Student: What surface of the target does this antibody cover?

The target, a bacterial carrier domain-containing protein: MVRMEQIKEQLVFFLQNEIFDSSIRIDPDTDLFETGFDSFSLVKLLVFIEKKYNLRIPEEKLTEDTLRDVNRISELIYAFQKD

The starting Fv: VH: EVQLVQSGAEVKKPGASVKVSCKASGYTFDIYAIYWVRQAPGQGLEWIGEIFVYNGKKNFNEKFKSRATLTVDTSTSTAYLELSSLRSEDTAVYYCARLNYLAYWGQGTLVTVSS VL: DIQMTQSPSSLSASVGDRVTITCKASQNIYKALAWFQQKPGKAPKGLIRSASYLESGVPSRFSGSGSGTDFTLTISSLQPEDFATYYCQQDWNNPVTFGQGTKVEIK

The two are predicted to dock like this:
């Protein structure tokens, strides 16, 4: 089980390298929806989460508020991690 | 708007147990973990453990793992810490907190353990 | 366990002073460091998360820096309401651990 601060590092790395152009800087507070995070990006993110952490976040917990930035996404991953 | 309201002070004898409650409001209770931290008089902060509300998973400081029980009641949005086999060195203020992104702390519960 | 060592244990300062508090981790915690302020009889209050990010509502005179093992909390111009005890906390690995605290007192 990985603590939230480690999840933050891993998410920033993924978003920076797999979702966003290298000219767009991502940090934990970056509002993802204002930087072009769309439904395709969300699918890629959820696939990454399932693969990396072996978990699926319940659909009712996936809202614009909970997905707004890396801080909030890492809280979801941390909350739903299994041993 | 986020509030963590804890139960009142307790006085216990050595060997007894104490159960401290922490009622949450102003946020979606089942998304965030609840941390438990204590502070002995004149001392620093010591992490006891945490409980994940959604699945009931727990992480403990090994120091407390055999004596601490963490539970939640989602119907009342309340977390509980029970500490058993109390000793005088367990005298402390016990805090619940939501610390993952924005930090929110309960007001603290003084537990006094004396003969 | 990751040990967090704060320096100094206490300091005396005047209103308007620049105050610097350091926190050293016994191993690399990257940026997994938070700072808390605590006044007597009160619960701790979050100041800084992830080494350098101000919590909502925290005055801009507070700043955090560092990564790896060496971290700093700076108060650029000390105010009367800043006399308190300050704690660092790592959240990189279990168990979560705190520094022993730094008491900032009126000179």
């Amino acid at each position: 089980m990985v603590r939230m601060e480690q999840i933050k590092e891993q998410l920033v790395f993924f978003l920076q390298n797999e979702i966003f152009d290298s000219s767009i800087r991502i940090d934990p507070d970056t509002d993802l929806f204002e930087t072009g995070f769309d439904s395709f990006s969300l699918v890629k993110l959820l696939v990454f989460i399932e693969k990396k952490y072996n978990l699926r976040i319940p659909e009712e917990k996936l809202t614009e508020d909970t997905l707004r930035d890396v801080n909030r996404i890492s809280e979801l991953i941390y909350a739903f991690q299994k041993d | 708007e986020v509030q963590l309201v804890q139960s009142g002070a307790e006085v216990k004898k050595p060997g007894a147990s104490v159960k401290v409650s922490c009622k949450a409001s102003g946020y979606t209770f089942d998304i965030y973990a609840i941390y438990w931290v204590r502070q002995a008089p004149g001392q620093g902060l010591e992490w006891i453990g945490e409980i994940f509300v959604y699945n009931g998973k727990k992480n403990f400081n090994e120091k407390f793992k055999s004596r601490a029980t963490l539970t939640v009641d989602t119907s009342t949005s309340t977390a509980y810490l029970e500490l058993s086999s109390l000793r005088s060195e367990d005298t402390a203020v016990y805090y619940c907190a939501r610390l993952n992104y924005l930090a929110y702390w309960g007001q603290g519960t003084l537990v006094t353990v004396s003969s | 366990d990751i040990q967090m060592t704060q320096s100094p244990s206490s300091l005396s300062a005047s209103v308007g002073d620049r105050v610097t508090i350091t926190c050293k981790a016994s191993q690399n915690i990257y940026k997994a460091l938070a700072w808390f302020q605590q006044k007597p009889g009160k619960a701790p209050k979050g100041l800084i998360r992830s080494a350098s990010y101000l919590e909502s509502g925290v005055p801009s005179r507070f700043s955090g820096s560092g990564s790896g093992t060496d971290f700093t909390l700076t108060i650029s111009s000390l105010q009367p309401e800043d006399f308190a005890t300050y704690y660092c906390q790592q959240d990189w690995n279990n168990p979560v651990t705190f520094g022993q605290g730094t008491k900032v007192e009126i000179k």

Tutor: It covers a largely helical face and adjoining loops, where charged residues such as Arg3, Asp29 and Glu75 accompany the hydrophobic Met4, Tyr78, Ala79 and Phe80. All structures and effects on binding here are computed, not measured. Numbering is sequential along each chain. Antibody residues are marked heavy or light, and the rest are the target's.

Student: Each round is compared with the best design so far. What does glutamine in place of light Val96 do?

Tutor: It is predicted to be damaging. Either side chain at this CDR-L3 position only grazes Arg3, but heavy Tyr35 loses its hydrogen bond to that arginine and light Trp92 leaves Glu9, so the cost may be indirect.

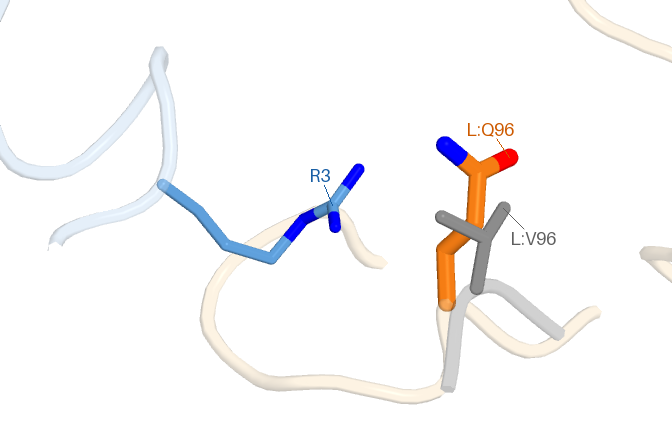
Glutamine (orange) in place of light Val96 (gray), with the target's Arg3 (blue). Only one of the repeated predictions is pictured each time, with dashes for its possible hydrogen bonds; the text goes by what most predictions agree on, which may be fewer bonds.

Student: And leucine in place of heavy Asn100, in CDR-H3?

Tutor: That is expected to reduce affinity. Leucine rests against Met4 and Glu75 as asparagine does, while heavy Tyr32 loses contact with Glu75. A polar amide may suit this partly charged spot better.

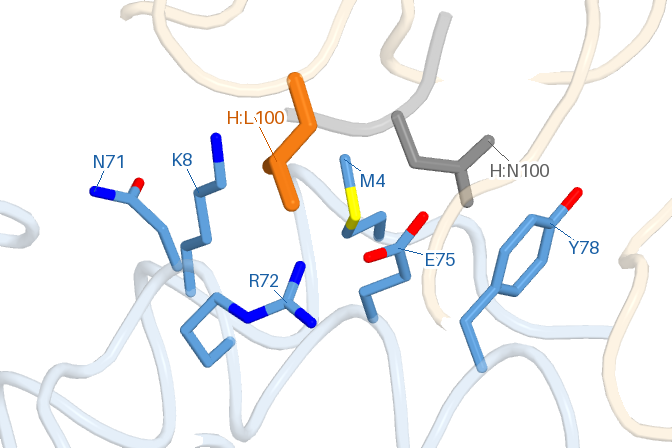
Leucine in place of heavy Asn100, with Met4, Lys8 and Glu75 among the target residues.

Student: What about tryptophan in place of heavy Asn100, with leucine in place of heavy Tyr54?

Tutor: The pair is predicted to be damaging. Beforehand, heavy Tyr54 in CDR-H2 lies against Phe80, and heavy Asn100 against Met4 and Glu75. The new complex cannot be modelled reliably, so contacts offer no explanation.

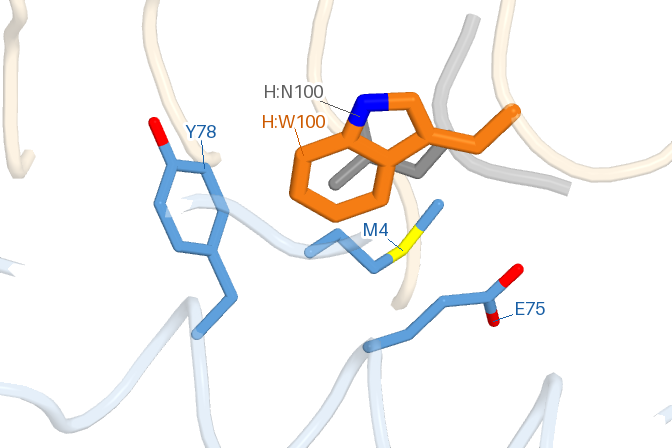
Tryptophan in place of heavy Asn100, with Met4, Glu75 and Tyr78.

Student: How does glutamine in place of heavy Tyr35 fare?

Tutor: It is predicted to be tolerated, with no real change, and is not kept. This CDR-H1 position gives up its hydrogen bond to Arg3, though new packing elsewhere, including heavy Ile31 on Phe80, may compensate.

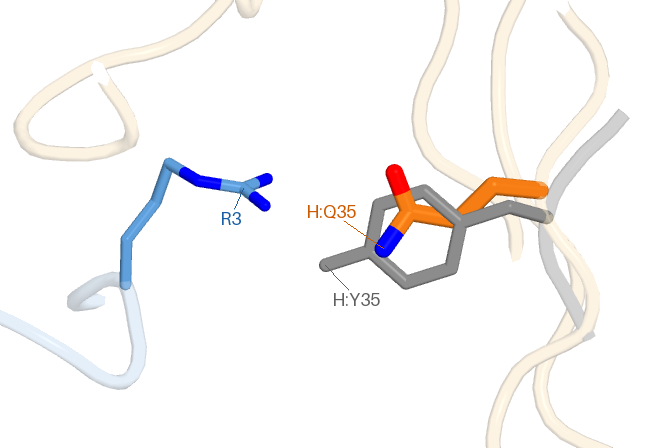
Glutamine in place of heavy Tyr35, with Arg3.

Student: And aspartate in place of that same tyrosine?

Tutor: Reduced affinity is expected. An acid might seem a natural partner for Arg3, but this short one makes no lasting target contact. Light Asp91 also comes near the like-charged Glu5, yet that happens with glutamine too, so it cannot explain the difference alone.

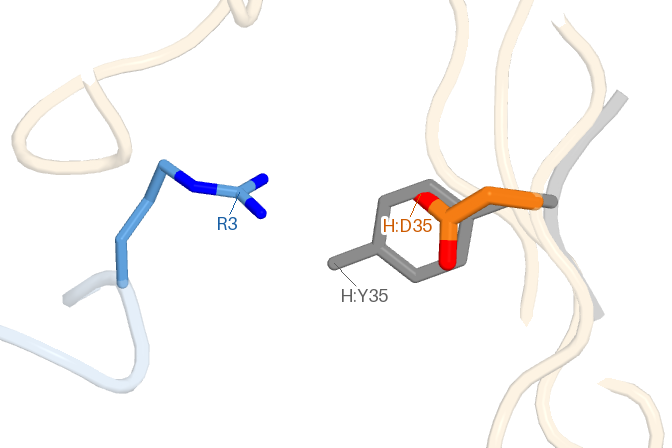
Aspartate in place of heavy Tyr35, with Arg3.

Student: What happens with asparagine in place of light Arg49?

Tutor: The substitution is predicted to be damaging. This framework arginine forms a salt bridge with Asp29, whereas the shorter, neutral asparagine merely brushes Lys8. Light Tyr53 also lets go of Asp27, suggesting a looser hold on the acidic loop.

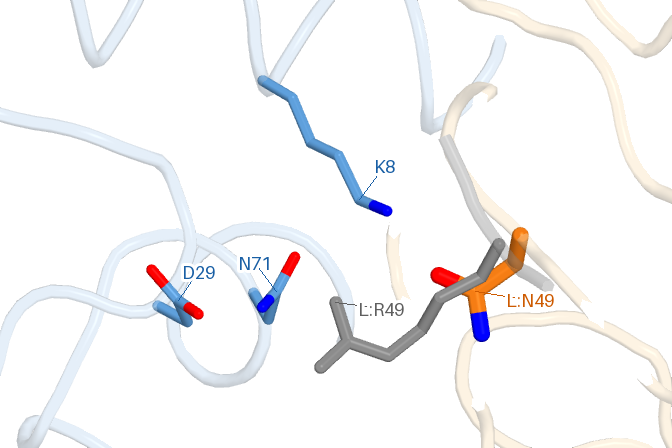
Asparagine in place of light Arg49, with Lys8, Asp29 and Asn71.

Student: Suppose there is alanine in place of light Arg49 and glutamate in place of light Val96?

Tutor: Together they are expected to reduce affinity sharply. Alanine cannot keep the Asp29 salt bridge, and glutamate puts a charge where valine skims Arg3. No trustworthy pose emerges, and neither substitution can be singled out.

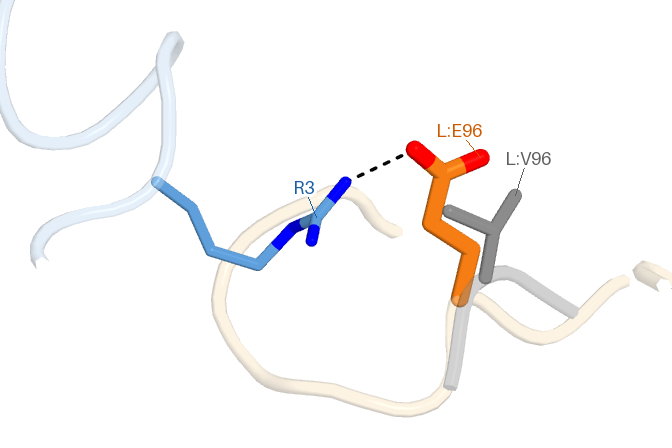
Glutamate in place of light Val96, with Arg3.

Student: What of tyrosine in place of light Asn94, in CDR-L3?

Tutor: It is predicted to be damaging. Both residues lie against Arg3 and hydrogen-bond to it, but neighbouring light Asn93 loses its bond to Gln6. The larger ring may unsettle the loop.

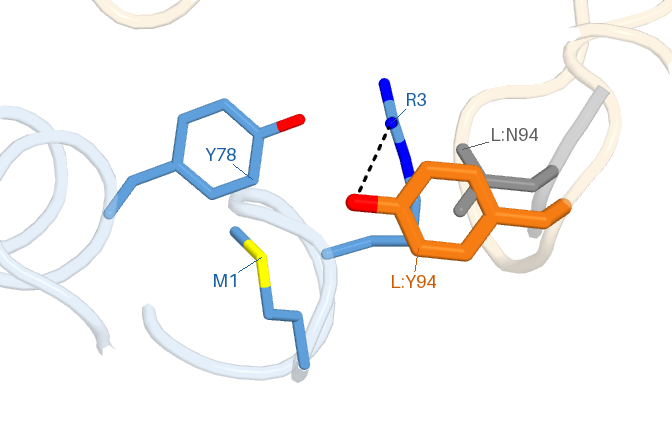
Tyrosine in place of light Asn94, with Met1, Arg3 and Tyr78.

Student: How about isoleucine in place of heavy Ala33, plus leucine in place of heavy Tyr101?

Tutor: This pair is predicted to be advantageous and replaces the start as the best design so far. In CDR-H1, isoleucine reaches Met4 and Tyr78, where alanine has no stable contact. In CDR-H3, leucine keeps Asn71 and trades Glu75 for Arg72.

Heavy Lys57 gains hydrogen bonds to the backbone of Tyr78 and Gln81, and heavy Asn100 to Lys8, while heavy Tyr35 and light Asn94 lose theirs to Arg3. Added hydrophobic packing plausibly helps, but the credit cannot be divided.

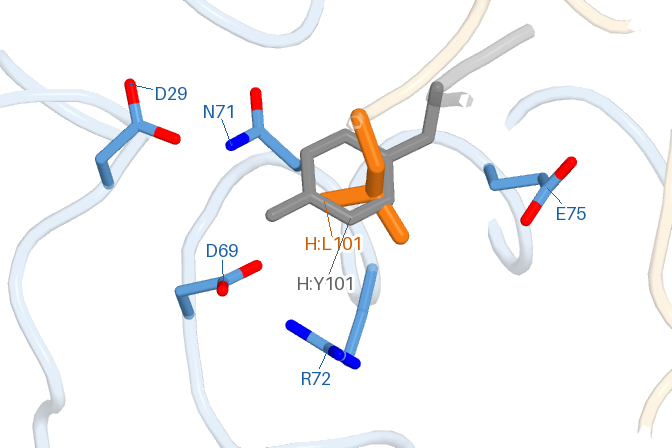
Leucine in place of heavy Tyr101, with target residues including Asn71, Arg72 and Glu75.

Student: What follows from leucine in place of heavy Phe52?

Tutor: It is expected to enhance affinity and is carried forward. This CDR-H2 residue keeps Ala79 but gives up Tyr78, while heavy Ile31 gains Leu76. A smaller hydrophobic side chain may let the loops settle against the helix.

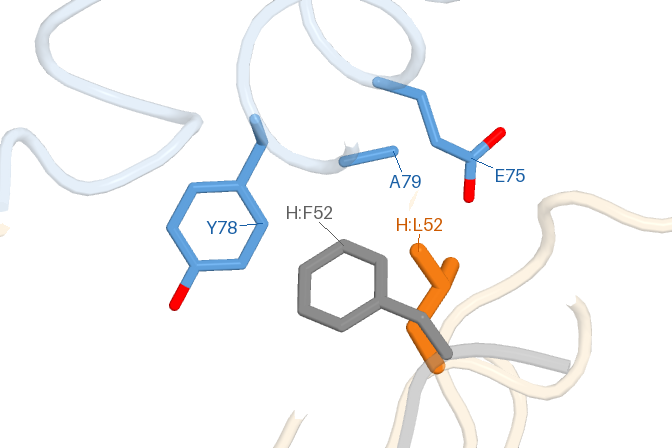
Leucine in place of heavy Phe52, with Glu75, Tyr78 and Ala79.

Student: And isoleucine in place of heavy Tyr35?

Tutor: That is predicted to be damaging. By now the tyrosine only skims Arg3 and Met4, and isoleucine holds neither. Heavy Leu101 loses Asn71, but other contacts appear, so the cause is unclear.

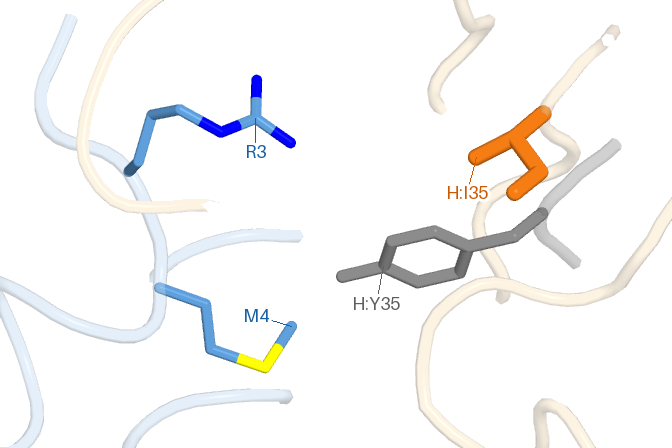
Isoleucine in place of heavy Tyr35, with Arg3 and Met4.

Student: What does asparagine in place of light Ala32 do in CDR-L1?

Tutor: It is expected to reduce affinity. Asparagine keeps alanine's packing against Glu5 and adds a hydrogen bond to Glu9, so the contacts do not explain the result. An extra hydrogen bond is no guarantee of a gain.

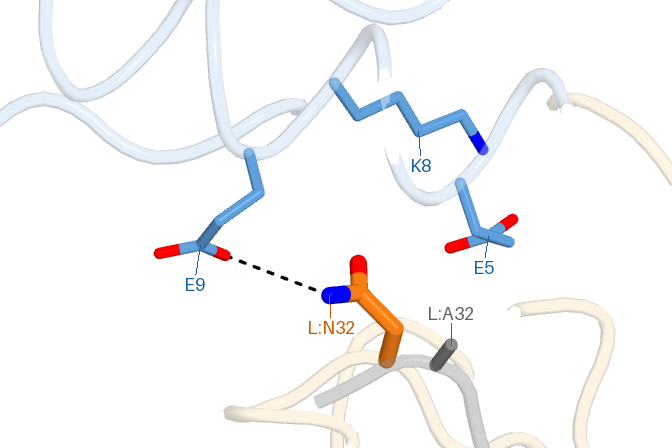
Asparagine in place of light Ala32, with Glu5, Lys8 and Glu9.

Student: How does the round with lysine in place of heavy Phe29 go?

Tutor: Lysine is predicted to be advantageous, and it stays. Phenylalanine at this CDR-H1 position hardly reaches Glu75, whereas lysine forms a salt bridge with it. The charge pairing seems to outweigh heavy Ile31 losing Leu76.

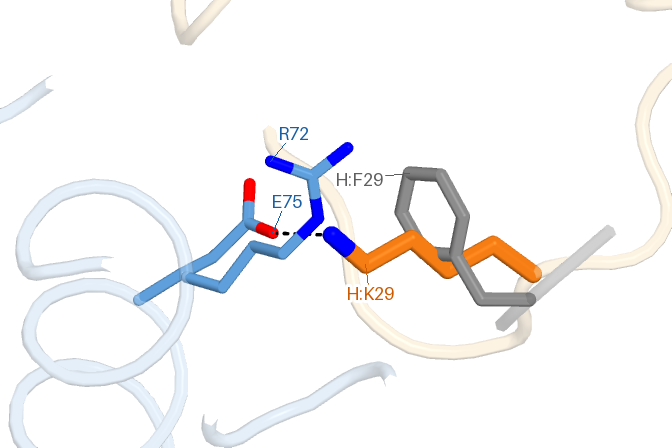
Lysine in place of heavy Phe29, with Arg72 and Glu75.

Student: And tryptophan in place of light Tyr30?

Tutor: Predicted affinity is essentially unchanged, so tyrosine remains. Either ring at this CDR-L1 position leans on Glu9, and the larger finds no new partner.

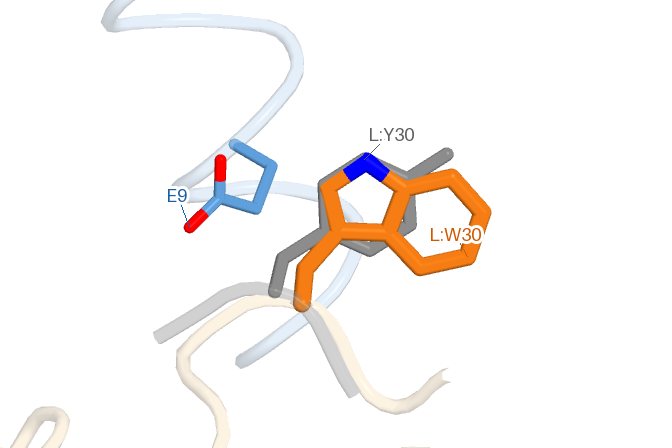
Tryptophan in place of light Tyr30, with Glu9.

Student: What about isoleucine in place of light Tyr53, in CDR-L2?

Tutor: Enhanced affinity is expected, making this the best design so far. At this stage tyrosine lies against Asp29 alone, while isoleucine meets Asp27 as well. Its compact, branched shape may fit the loop more closely.

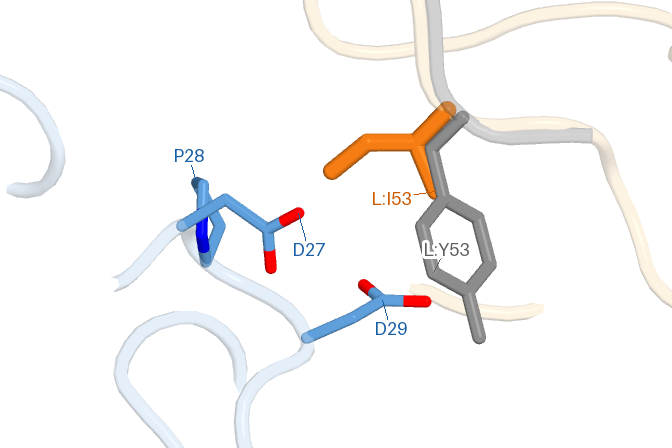
Isoleucine in place of light Tyr53, with Asp27, Pro28 and Asp29.

Student: What comes of isoleucine in place of heavy Leu52, with histidine in place of light Ile53?

Tutor: The combination is predicted to be tolerated, without a gain, and is not adopted. Isoleucine adds Tyr78 to the Ala79 contact, while histidine hydrogen-bonds to Asp29 but leaves Asp27. Heavy Lys57 loses its bond to the Tyr78 backbone, so gains and losses may cancel.

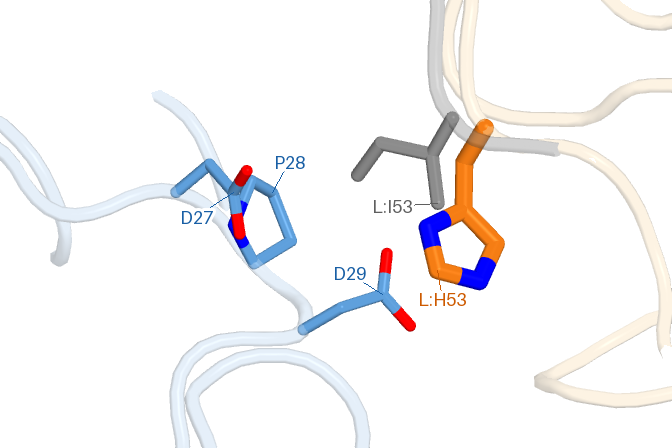
Histidine in place of light Ile53, with Asp27, Pro28 and Asp29.

Student: And glutamine in place of light Asp91?

Tutor: It is predicted to be severely damaging. The CDR-L3 aspartate forms a salt bridge with Arg3 and touches Glu5. With glutamine, the antibody takes a different pose, in which this residue hydrogen-bonds to Ser39 and meets Phe40 and Val43. The salt bridge probably helps anchor the original orientation.

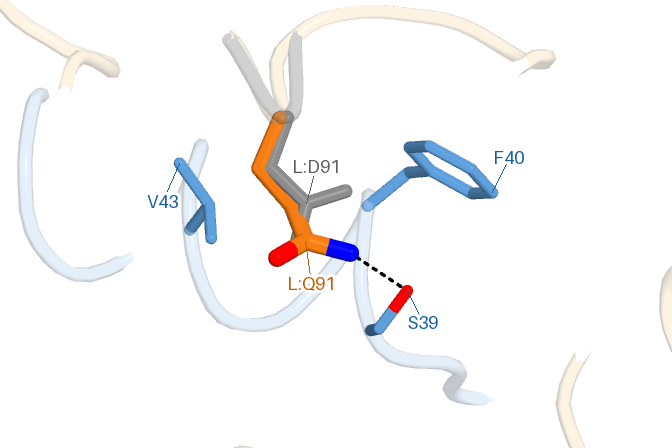
Glutamine in place of light Asp91, with the old binder laid onto the new pose beside Ser39, Phe40 and Val43.

Student: How about glutamine in place of heavy Lys29, with leucine in place of heavy Ile33?

Tutor: Affinity is expected to stay about level, and neither is kept. Glutamine drops the Glu75 salt bridge, but heavy Arg98 takes it up. Leucine retains Met4 and Tyr78, and its backbone hydrogen-bonds to Glu75. These replacements may cover the loss.

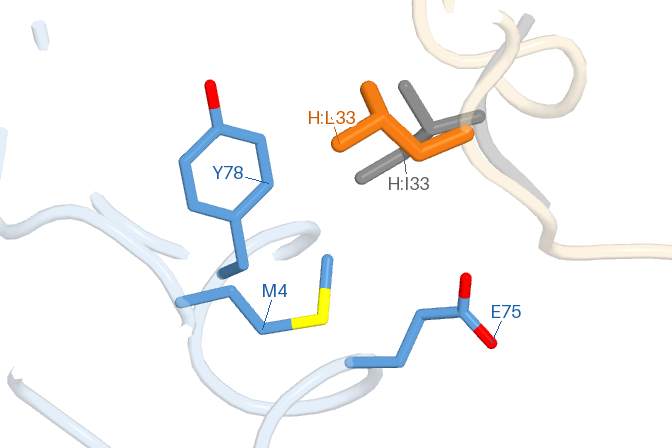
Leucine in place of heavy Ile33, with Met4, Glu75 and Tyr78.

Student: Which design is best overall?

Tutor: The one carrying heavy Lys29, heavy Ile33, heavy Leu52, heavy Leu101 and light Ile53. Together these are expected to enhance affinity greatly over the start, and the interface is modelled with confidence.

Its sequence: VH: EVQLVQSGAEVKKPGASVKVSCKASGYTKDIYIIYWVRQAPGQGLEWIGEILVYNGKKNFNEKFKSRATLTVDTSTSTAYLELSSLRSEDTAVYYCARLNLLAYWGQGTLVTVSS VL: DIQMTQSPSSLSASVGDRVTITCKASQNIYKALAWFQQKPGKAPKGLIRSASILESGVPSRFSGSGSGTDFTLTISSLQPEDFATYYCQQDWNNPVTFGQGTKVEIK

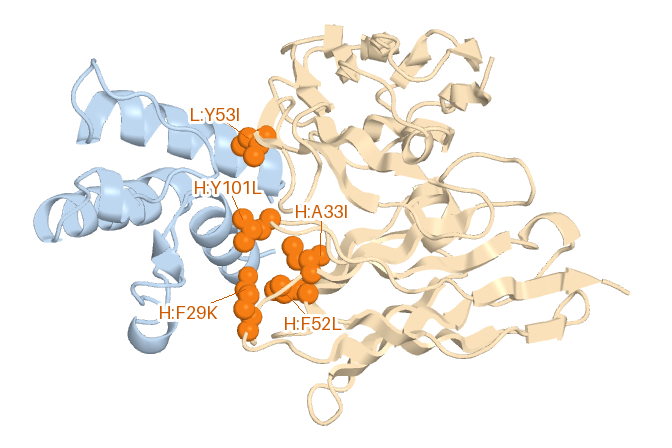
The whole final complex, with the target pale blue, the binder pale orange and side chains that differ from the start as orange spheres.

Student: So what does this target want from a binder?

Tutor: The predictions favor complementary charges around aliphatic packing. Arg3 pairs with light Asp91 and heavy Glu50, Asp29 with light Arg49, and Glu75 with a basic residue such as heavy Lys29. Leucine or isoleucine suits heavy positions 33 and 52, over Met4, Tyr78 and Ala79, and isoleucine suits light position 53, against the acidic loop. Polar heavy Asn100 and heavy Lys57 supply hydrogen bonds.

The predictions argue against removing the charge at light Asp91 above all, or at light Arg49. They also disfavor leucine at heavy position 100, aspartate or isoleucine at heavy position 35, and the larger side chains tried at light positions 32, 94 and 96.